# Editing a minibinder against a thioredoxin domain-containing protein

The target is a thioredoxin domain-containing protein from Betaproteobacteria, possibly just one domain of it.

Target sequence: MPDAAITAADHAVGPDTARVTVVEYGDFECEYCRMAYGAMKILMEHYGPQVRFVYRHYPMSHWHPSAEAAAECAEAAGAQQKFWQMYRLLHEKPEGLKPDALRHYAGMLGMDLDRYDQDMSGHAHLPHIRDDMRGATRWQVRGTPSFFVNGVVQDVTFGMERLQRAIDVALAA

Starting binder: DRRRRRAREFALYLLRLYKNRKLTDRLKRDVKEFLRDLFRSFGLEDVDEARRYFGFDDDDEFFLDDIFDDLQ

Folding the sequences together gives this model.
Amino acid sequence: MPDAAITAADHAVGPDTARVTVVEYGDFECEYCRMAYGAMKILMEHYGPQVRFVYRHYPMSHWHPSAEAAAECAEAAGAQQKFWQMYRLLHEKPEGLKPDALRHYAGMLGMDLDRYDQDMSGHAHLPHIRDDMRGATRWQVRGTPSFFVNGVVQDVTFGMERLQRAIDVALAA
Amino acid sequence: DRRRRRAREFALYLLRLYKNRKLTDRLKRDVKEFLRDLFRSFGLEDVDEARRYFGFDDDDEFFLDDIFDDLQ
Repeated sequence: MPDAAITAADHAVGPDTARVTVVEYGDFECEYCRMAYGAMKILMEHYGPQVRFVYRHYPMSHWHPSAEAAAECAEAAGAQQKFWQMYRLLHEKPEGLKPDALRHYAGMLGMDLDRYDQDMSGHAHLPHIRDDMRGATRWQVRGTPSFFVNGVVQDVTFGMERLQRAIDVALAA
Repeated sequence: DRRRRRAREFALYLLRLYKNRKLTDRLKRDVKEFLRDLFRSFGLEDVDEARRYFGFDDDDEFFLDDIFDDLQ
């Protein structure tokens, strides 16, 4: 199950002791992922420490030419303890997702830009992204965003009500 | 057409969250910004355009003016 395979390599917010884990497979160039990002800010504040949120990469590079580089950018930030700050910038993307914009976001966060440049040019984090995509394929993810509540997929095509209900049910159990 | 329908239902979802008076002022601003960004992605720049394009009803309409008041 997606939540049963959470490791130190995963990016999580919320306590390990949370009774509910929400896993998202996402793409920073996906417009629906941006909408879900907005909703998740509110849901995470609402549920507080009861929910742990995990983000995994599923860059749909065939349709989204910047998605893989954006995912690499997020991982480069994670290596410098700034994953969640970069996650926010990449969804909001005030200057887009082209290479100059990605590097600008790294500068805004005070990252070591020599390390950033080395990571990006050498594709240091692509193996992690490939692992995420293999996991997504195992769980039959075919598009983004894909959300799982305690390993059970939730349809968010028309909003987050089904996700909210699944969290509420899991918390009440 | 599918993009429009999906966006409409997601916008209605966010409007319901926005109507919740328990949200902090910061979260209300975040929802407002997301809704404005969503509407702009469809080329919609004001309340009347958004209302017509998505077919929002009167209950939803009440908060649309508030969404657009802080534009610019």

None of these binders has been made or assayed, so every structure and binding effect here is a prediction.

## 1. Variant Y13F

Problem: What happens when Y13F removes a hydroxyl from the binder's first helix?

Solution: Computed binding is essentially unchanged. Y13 lies against target G159, M160, E161 and Q164, donating or accepting a hydrogen bond at Q164. F13 gives up that bond and the G159 contact but reaches target A39 and L43, so new nonpolar contact may offset the loss. The starting design remains the template, the design that the next edit is made on.

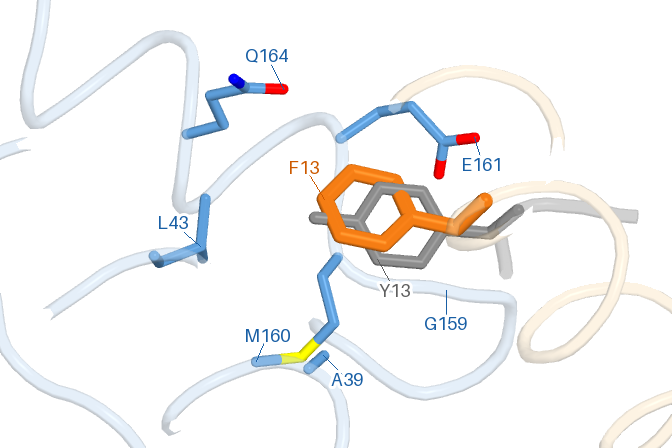
Y13F beside target A39, L43, G159, M160, E161 and Q164, with the old side chain gray, the new one orange and target residues blue. Dashes in these pictures mark polar contacts in a single prediction; some don't hold up in repeat predictions, and the text doesn't count them.

## 2. Variant L14F, I67V

Problem: How does the binder respond to L14F in helix 1 together with I67V in helix 4?

Solution: The pair scores about level with the template. L14 touches target A39, and the larger F14 also covers G38 and I42, while binder Y13 loses target G159. Position 67 makes no lasting target contact with either side chain. There seems to be room for a ring at 14 but no net benefit, and neither edit is kept.

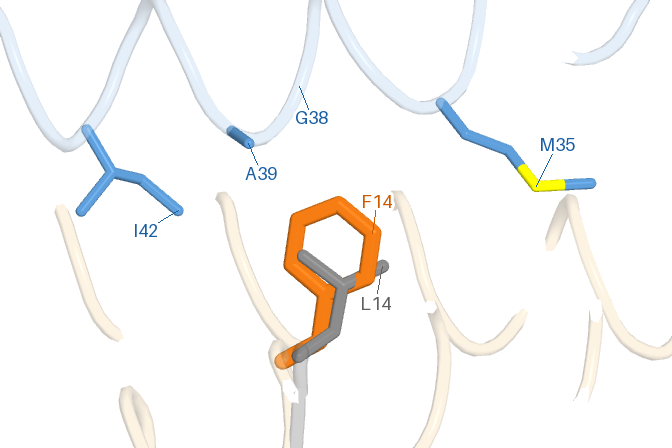
L14F with target M35, G38, A39 and I42.

## 3. Variant F34S

Problem: F34S replaces a large ring in helix 2 with a small polar group. What follows?

Solution: The variant outperforms the template in silico. Binder F34 rests against target Y37 and G38, whereas S34 hydrogen-bonds to the target's R34. A small polar residue may suit this spot beside an arginine better than a bulky ring does. The gain comes even though binder D30 now lies near the similarly charged target E92. F34S joins the template.

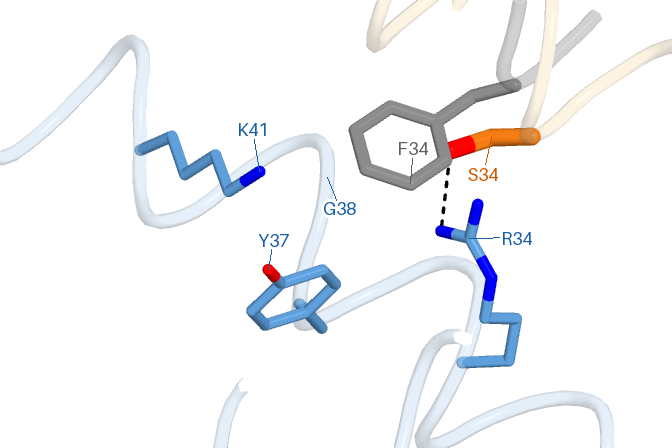
Binder edit F34S with target R34, Y37, G38 and K41.

## 4. Variant F10Y, Y13F

Problem: What if F10Y and Y13F exchange the two aromatic side chains along helix 1?

Solution: The modelled interface holds about steady. F10 sits among target M35, A36, G159 and M160. Y10 loses A36, adds Y32 and F158, and hydrogen-bonds to the backbone of target V156. Meanwhile F13 forfeits the bond to target Q164 and picks up A39. Since Y13F alone made little difference earlier, tyrosine at 10 is probably close to neutral too. The template stays as it is.

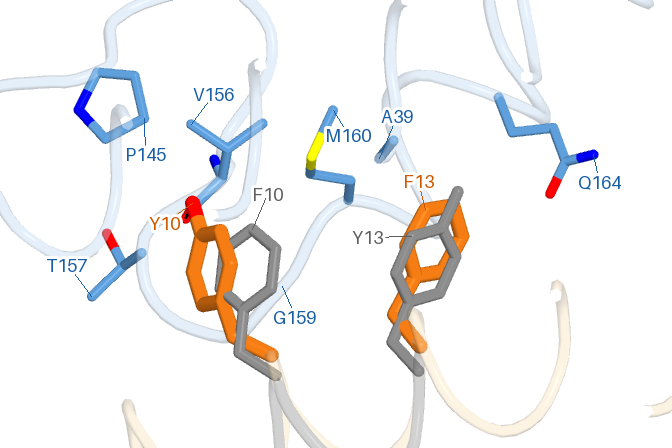
F10Y and Y13F with target A39, P145, V156, T157, G159, M160 and Q164.

## 5. Variant Y13M

Problem: With Y13M, a flexible chain takes the place of a ring in helix 1. How does the design fare?

Solution: It scores far below the template. No reliable bound arrangement emerges, so methionine's contacts cannot be described. Phenylalanine is tolerated without the hydrogen bond to target Q164, which suggests that the flat, rigid ring against target M160 and E161 is what matters. The edit is dropped.

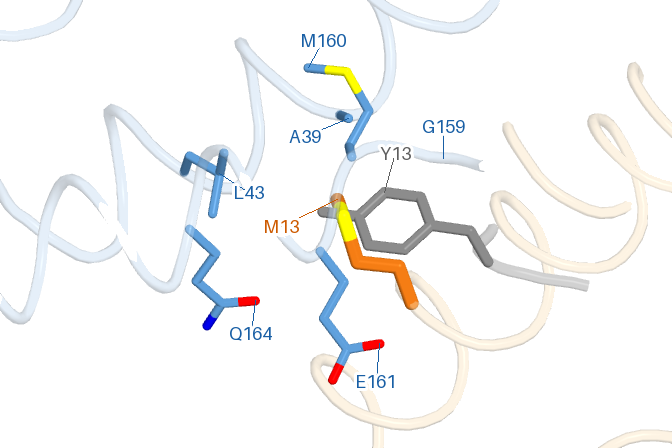
Y13M with target A39, L43, G159, M160, E161 and Q164.

## 6. Variant R6E

Problem: What does reversing a charge in helix 1 with R6E do?

Solution: Computed binding goes down sharply, and the binder can no longer be placed with confidence. In the template, R6 lies along target Y32 and T157 and hydrogen-bonds to the T157 backbone. Glutamate is shorter and cannot donate a hydrogen bond to a backbone carbonyl, a plausible cause of the loss. R6 stays.

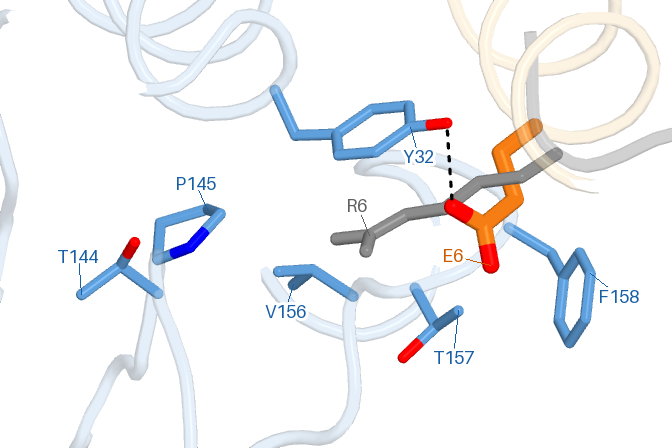
R6E with target Y32, T144, P145, V156, T157 and F158.

## 7. Variant R6M

Problem: R6M puts a long, uncharged side chain at the same position. What is the effect?

Solution: This variant is predicted to bind more weakly. M6 still touches target Y32 and T157 but makes no backbone hydrogen bond. Binder R3 gains contact with target E31, while binder Y13, L17 and L27 lose target G159, A39 and K41 respectively. Methionine seems to imitate arginine's nonpolar stem without replacing its polar tip. The template is unchanged.

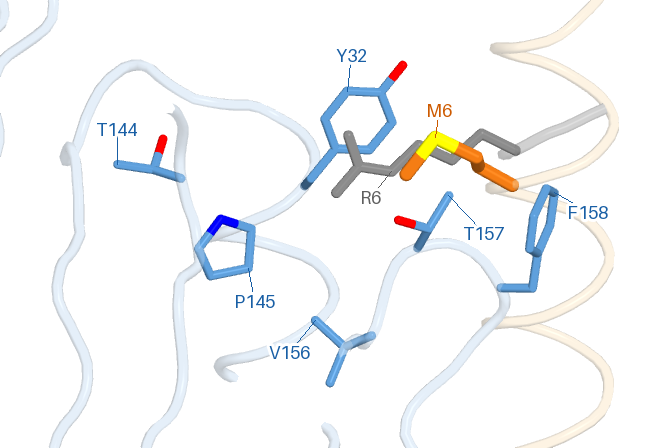
R6M with target Y32, T144, P145, V156, T157 and F158.

## 8. Variant R6Q, L38K

Problem: What comes of combining R6Q in helix 1 with L38K in helix 2?

Solution: The modelled interface deteriorates severely, leaving no trustworthy binding mode. Glutamine can donate hydrogen bonds but lacks arginine's reach and charge, so it may miss the target T157 backbone. Lysine brings a charge to the spot where binder L38 meets the nonpolar target M35. Either edit could be responsible, and both are discarded.

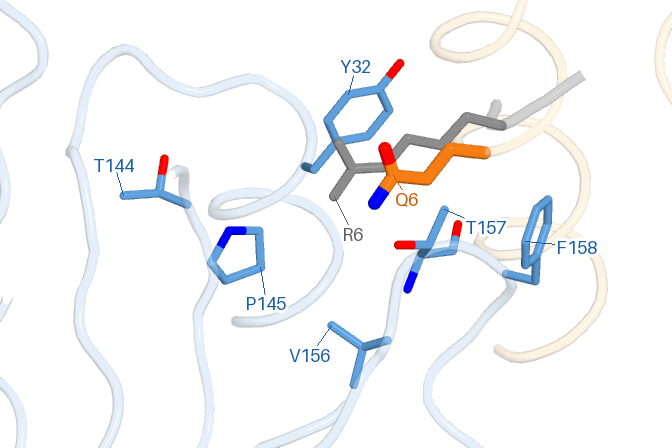
R6Q with target Y32, T144, P145, V156, T157 and F158.

## 9. Variant F10L

Problem: F10L keeps a helix 1 residue hydrophobic while making it smaller. How does the variant compare?

Solution: It underperforms in silico by a wide margin, and its position on the target is uncertain. The F10 ring lies across target M35, A36, G159 and M160. Small residues such as alanine and glycine leave space for a broad, flat group, which branched leucine probably fills poorly. The template keeps F10.

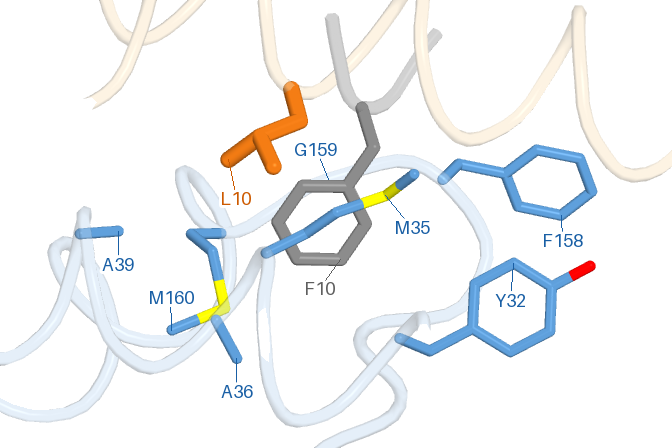
F10L with target Y32, M35, A36, A39, F158, G159 and M160.

## 10. Variant F10W

Problem: And what happens when F10W enlarges that side chain?

Solution: Computed binding goes up. W10 retains phenylalanine's partners, extends to target Y32 and F158, and hydrogen-bonds to the target backbone at V156 and T157. A backbone hydrogen bond also appears between binder A7 and target Y32. The indole's wide face and NH group may together explain the gain, since tyrosine also reached the backbone without an evident benefit. F10W is carried forward.

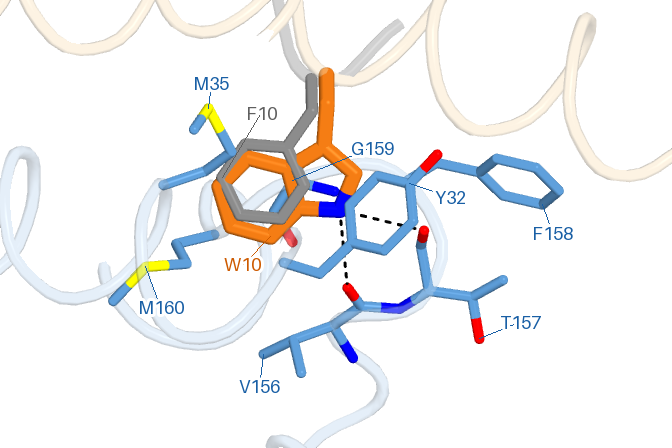
F10W with target Y32, M35, V156, T157, F158, G159 and M160.

## 11. Variant R5A, L17A

Problem: What is the result of trimming two helix 1 side chains with R5A and L17A?

Solution: The variant scores below the template. R5 leans on target F158 and L17 on target A39 and I42, but the alanines only graze F158 and I42. Binder Y13 also loses its hold on target Q164, and binder R16 its salt bridge to target E161. The longer side chains may help seat the whole helix, though their separate roles cannot be resolved. Neither edit is retained.

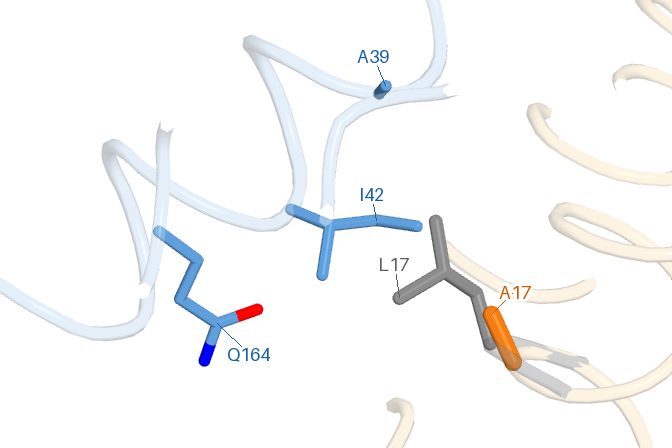
L17A with target A39, I42 and Q164.

## 12. Variant E9D

Problem: E9D shortens an acidic residue in helix 1 by one methylene. How does predicted binding respond?

Solution: The modelled interface deteriorates. Both E9 and D9 touch target F158, so the contacts do not explain the drop. Aspartate's lower helix propensity is one possibility. E9 remains.

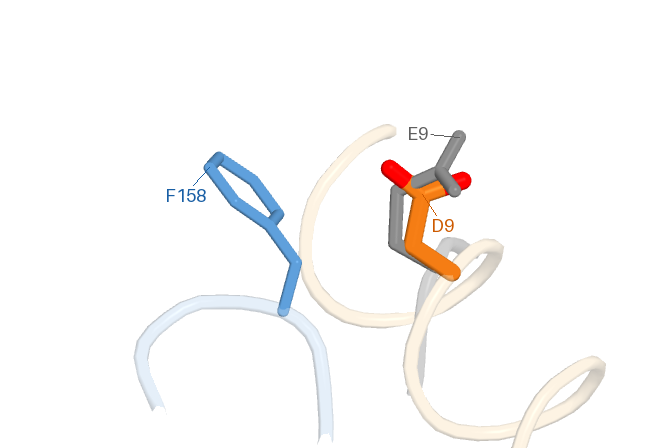
E9D with target F158.

## 13. Variant L27V

Problem: What does the shorter, branched side chain of L27V do in helix 2?

Solution: The variant and the template score much the same. L27 spans target K41, I42 and E45, while V27 keeps only I42. Among smaller shifts, binder R21 gains target I42, binder R6 loses its packing against target T157, and binder R26 nears the positive target R88. Leucine's extra reach appears to add little, but the edit is not adopted.

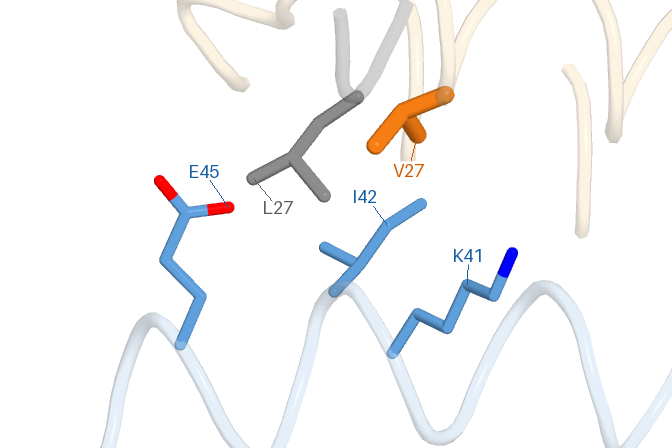
L27V with target K41, I42 and E45.

## 14. Variant W10F, Y13H

Problem: In helix 1, W10F restores phenylalanine and Y13H introduces an imidazole. How do they perform together?

Solution: The variant is predicted to bind more tightly than the template. F10 gives up tryptophan's backbone hydrogen bonds and its contacts with target Y32 and F158. H13 touches less of the target than Y13, yet stays against M160 and E161 and keeps the hydrogen bond to Q164. Binder R3, A7 and D30 gain contact with target E31, M35 and I42 respectively.

The design differs from variant 3 only by Y13H, and it surpasses a template that had already surpassed variant 3. That points to histidine as helpful alongside F10, perhaps because a compact polar ring suits target E161 and Q164. Histidine alongside W10 is untested. Both edits enter the template.

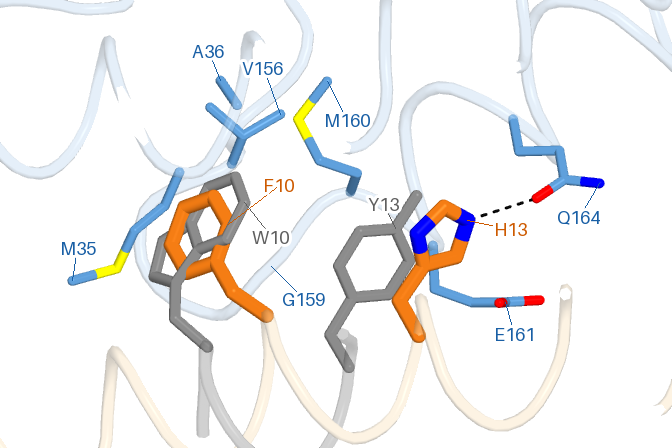
W10F and Y13H with target M35, A36, V156, G159, M160, E161 and Q164.

## 15. Variant L27A

Problem: What happens when L27A cuts this helix 2 side chain back to a methyl group?

Solution: Computed binding hardly moves. L27 now meets target I42, E45 and H46, whereas A27 just brushes I42 and E45. Binder R26 loses its salt bridge to target E45, and binder L17 gains contact with target I42, which may compensate. As with valine, the position seems forgiving. The template retains L27.

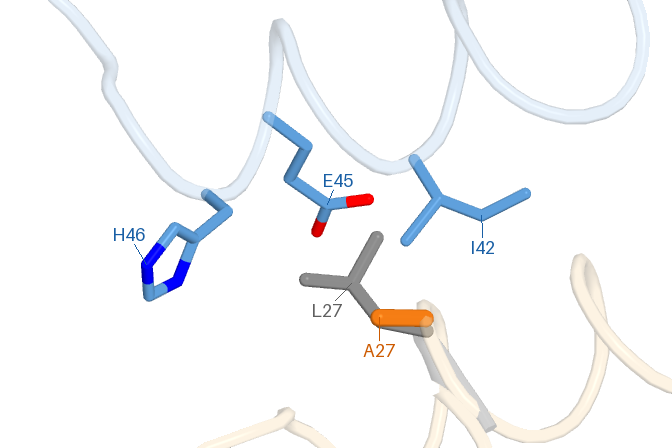
L27A with target I42, E45 and H46.

## 16. Variant D30Y, S41L

Problem: How does the design respond to two larger residues in helix 2, D30Y and S41L?

Solution: It falls far below the template in silico, with no dependable model of the complex. Binder D30 touches target I42 and lies near the negative target E45, while binder S41 has no persistent target contact. Removing that repulsion might seem useful, but tyrosine could crowd the target helix, or leucine could disturb the binder's own packing. The cause is unresolved, and neither edit is kept.

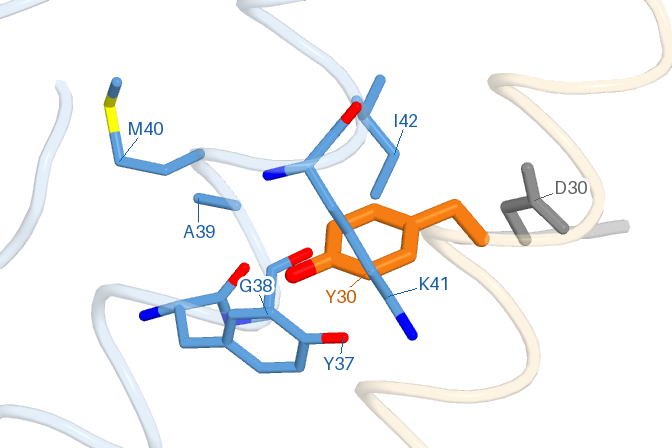
D30Y, with the variant laid onto the earlier design's pose, beside target Y37, G38, A39, M40, K41 and I42.

## The resulting design

Variant 14 is the best overall. It differs from the start by Y13H and F34S, has a confidently modelled interface, and is predicted to bind far more tightly.

Final binder: DRRRRRAREFALHLLRLYKNRKLTDRLKRDVKESLRDLFRSFGLEDVDEARRYFGFDDDDEFFLDDIFDDLQ

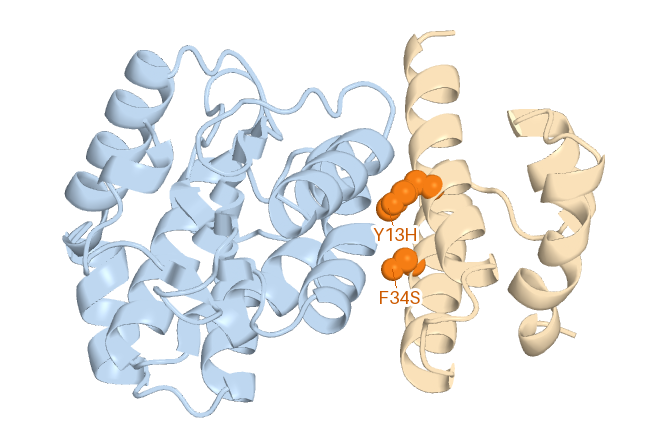
The whole final complex, with the target pale blue, the binder pale orange and side chains that differ from the start shown as orange spheres.

## What this target wants

The predictions favor an interface carried by binder positions 6, 10 and 13. Position 6 prefers arginine, lying along target Y32 and bonding to the T157 backbone. Position 10 calls for an aromatic ring over target M35, A36, G159 and M160, with tryptophan ahead of phenylalanine when 13 is tyrosine. Position 13 also wants a ring, and histidine beside target E161 and Q164 gives the best design.

Elsewhere on the binder, the models favor serine over phenylalanine at 34 and glutamate over aspartate at 9. Position 27 tolerates smaller residues, and 14 appears to accept a larger one. The predictions argue against losing the arginine at 6 or the rings at 10 and 13. They also disfavor R5A with L17A, R6Q with L38K, and D30Y with S41L, although these are judged only as pairs.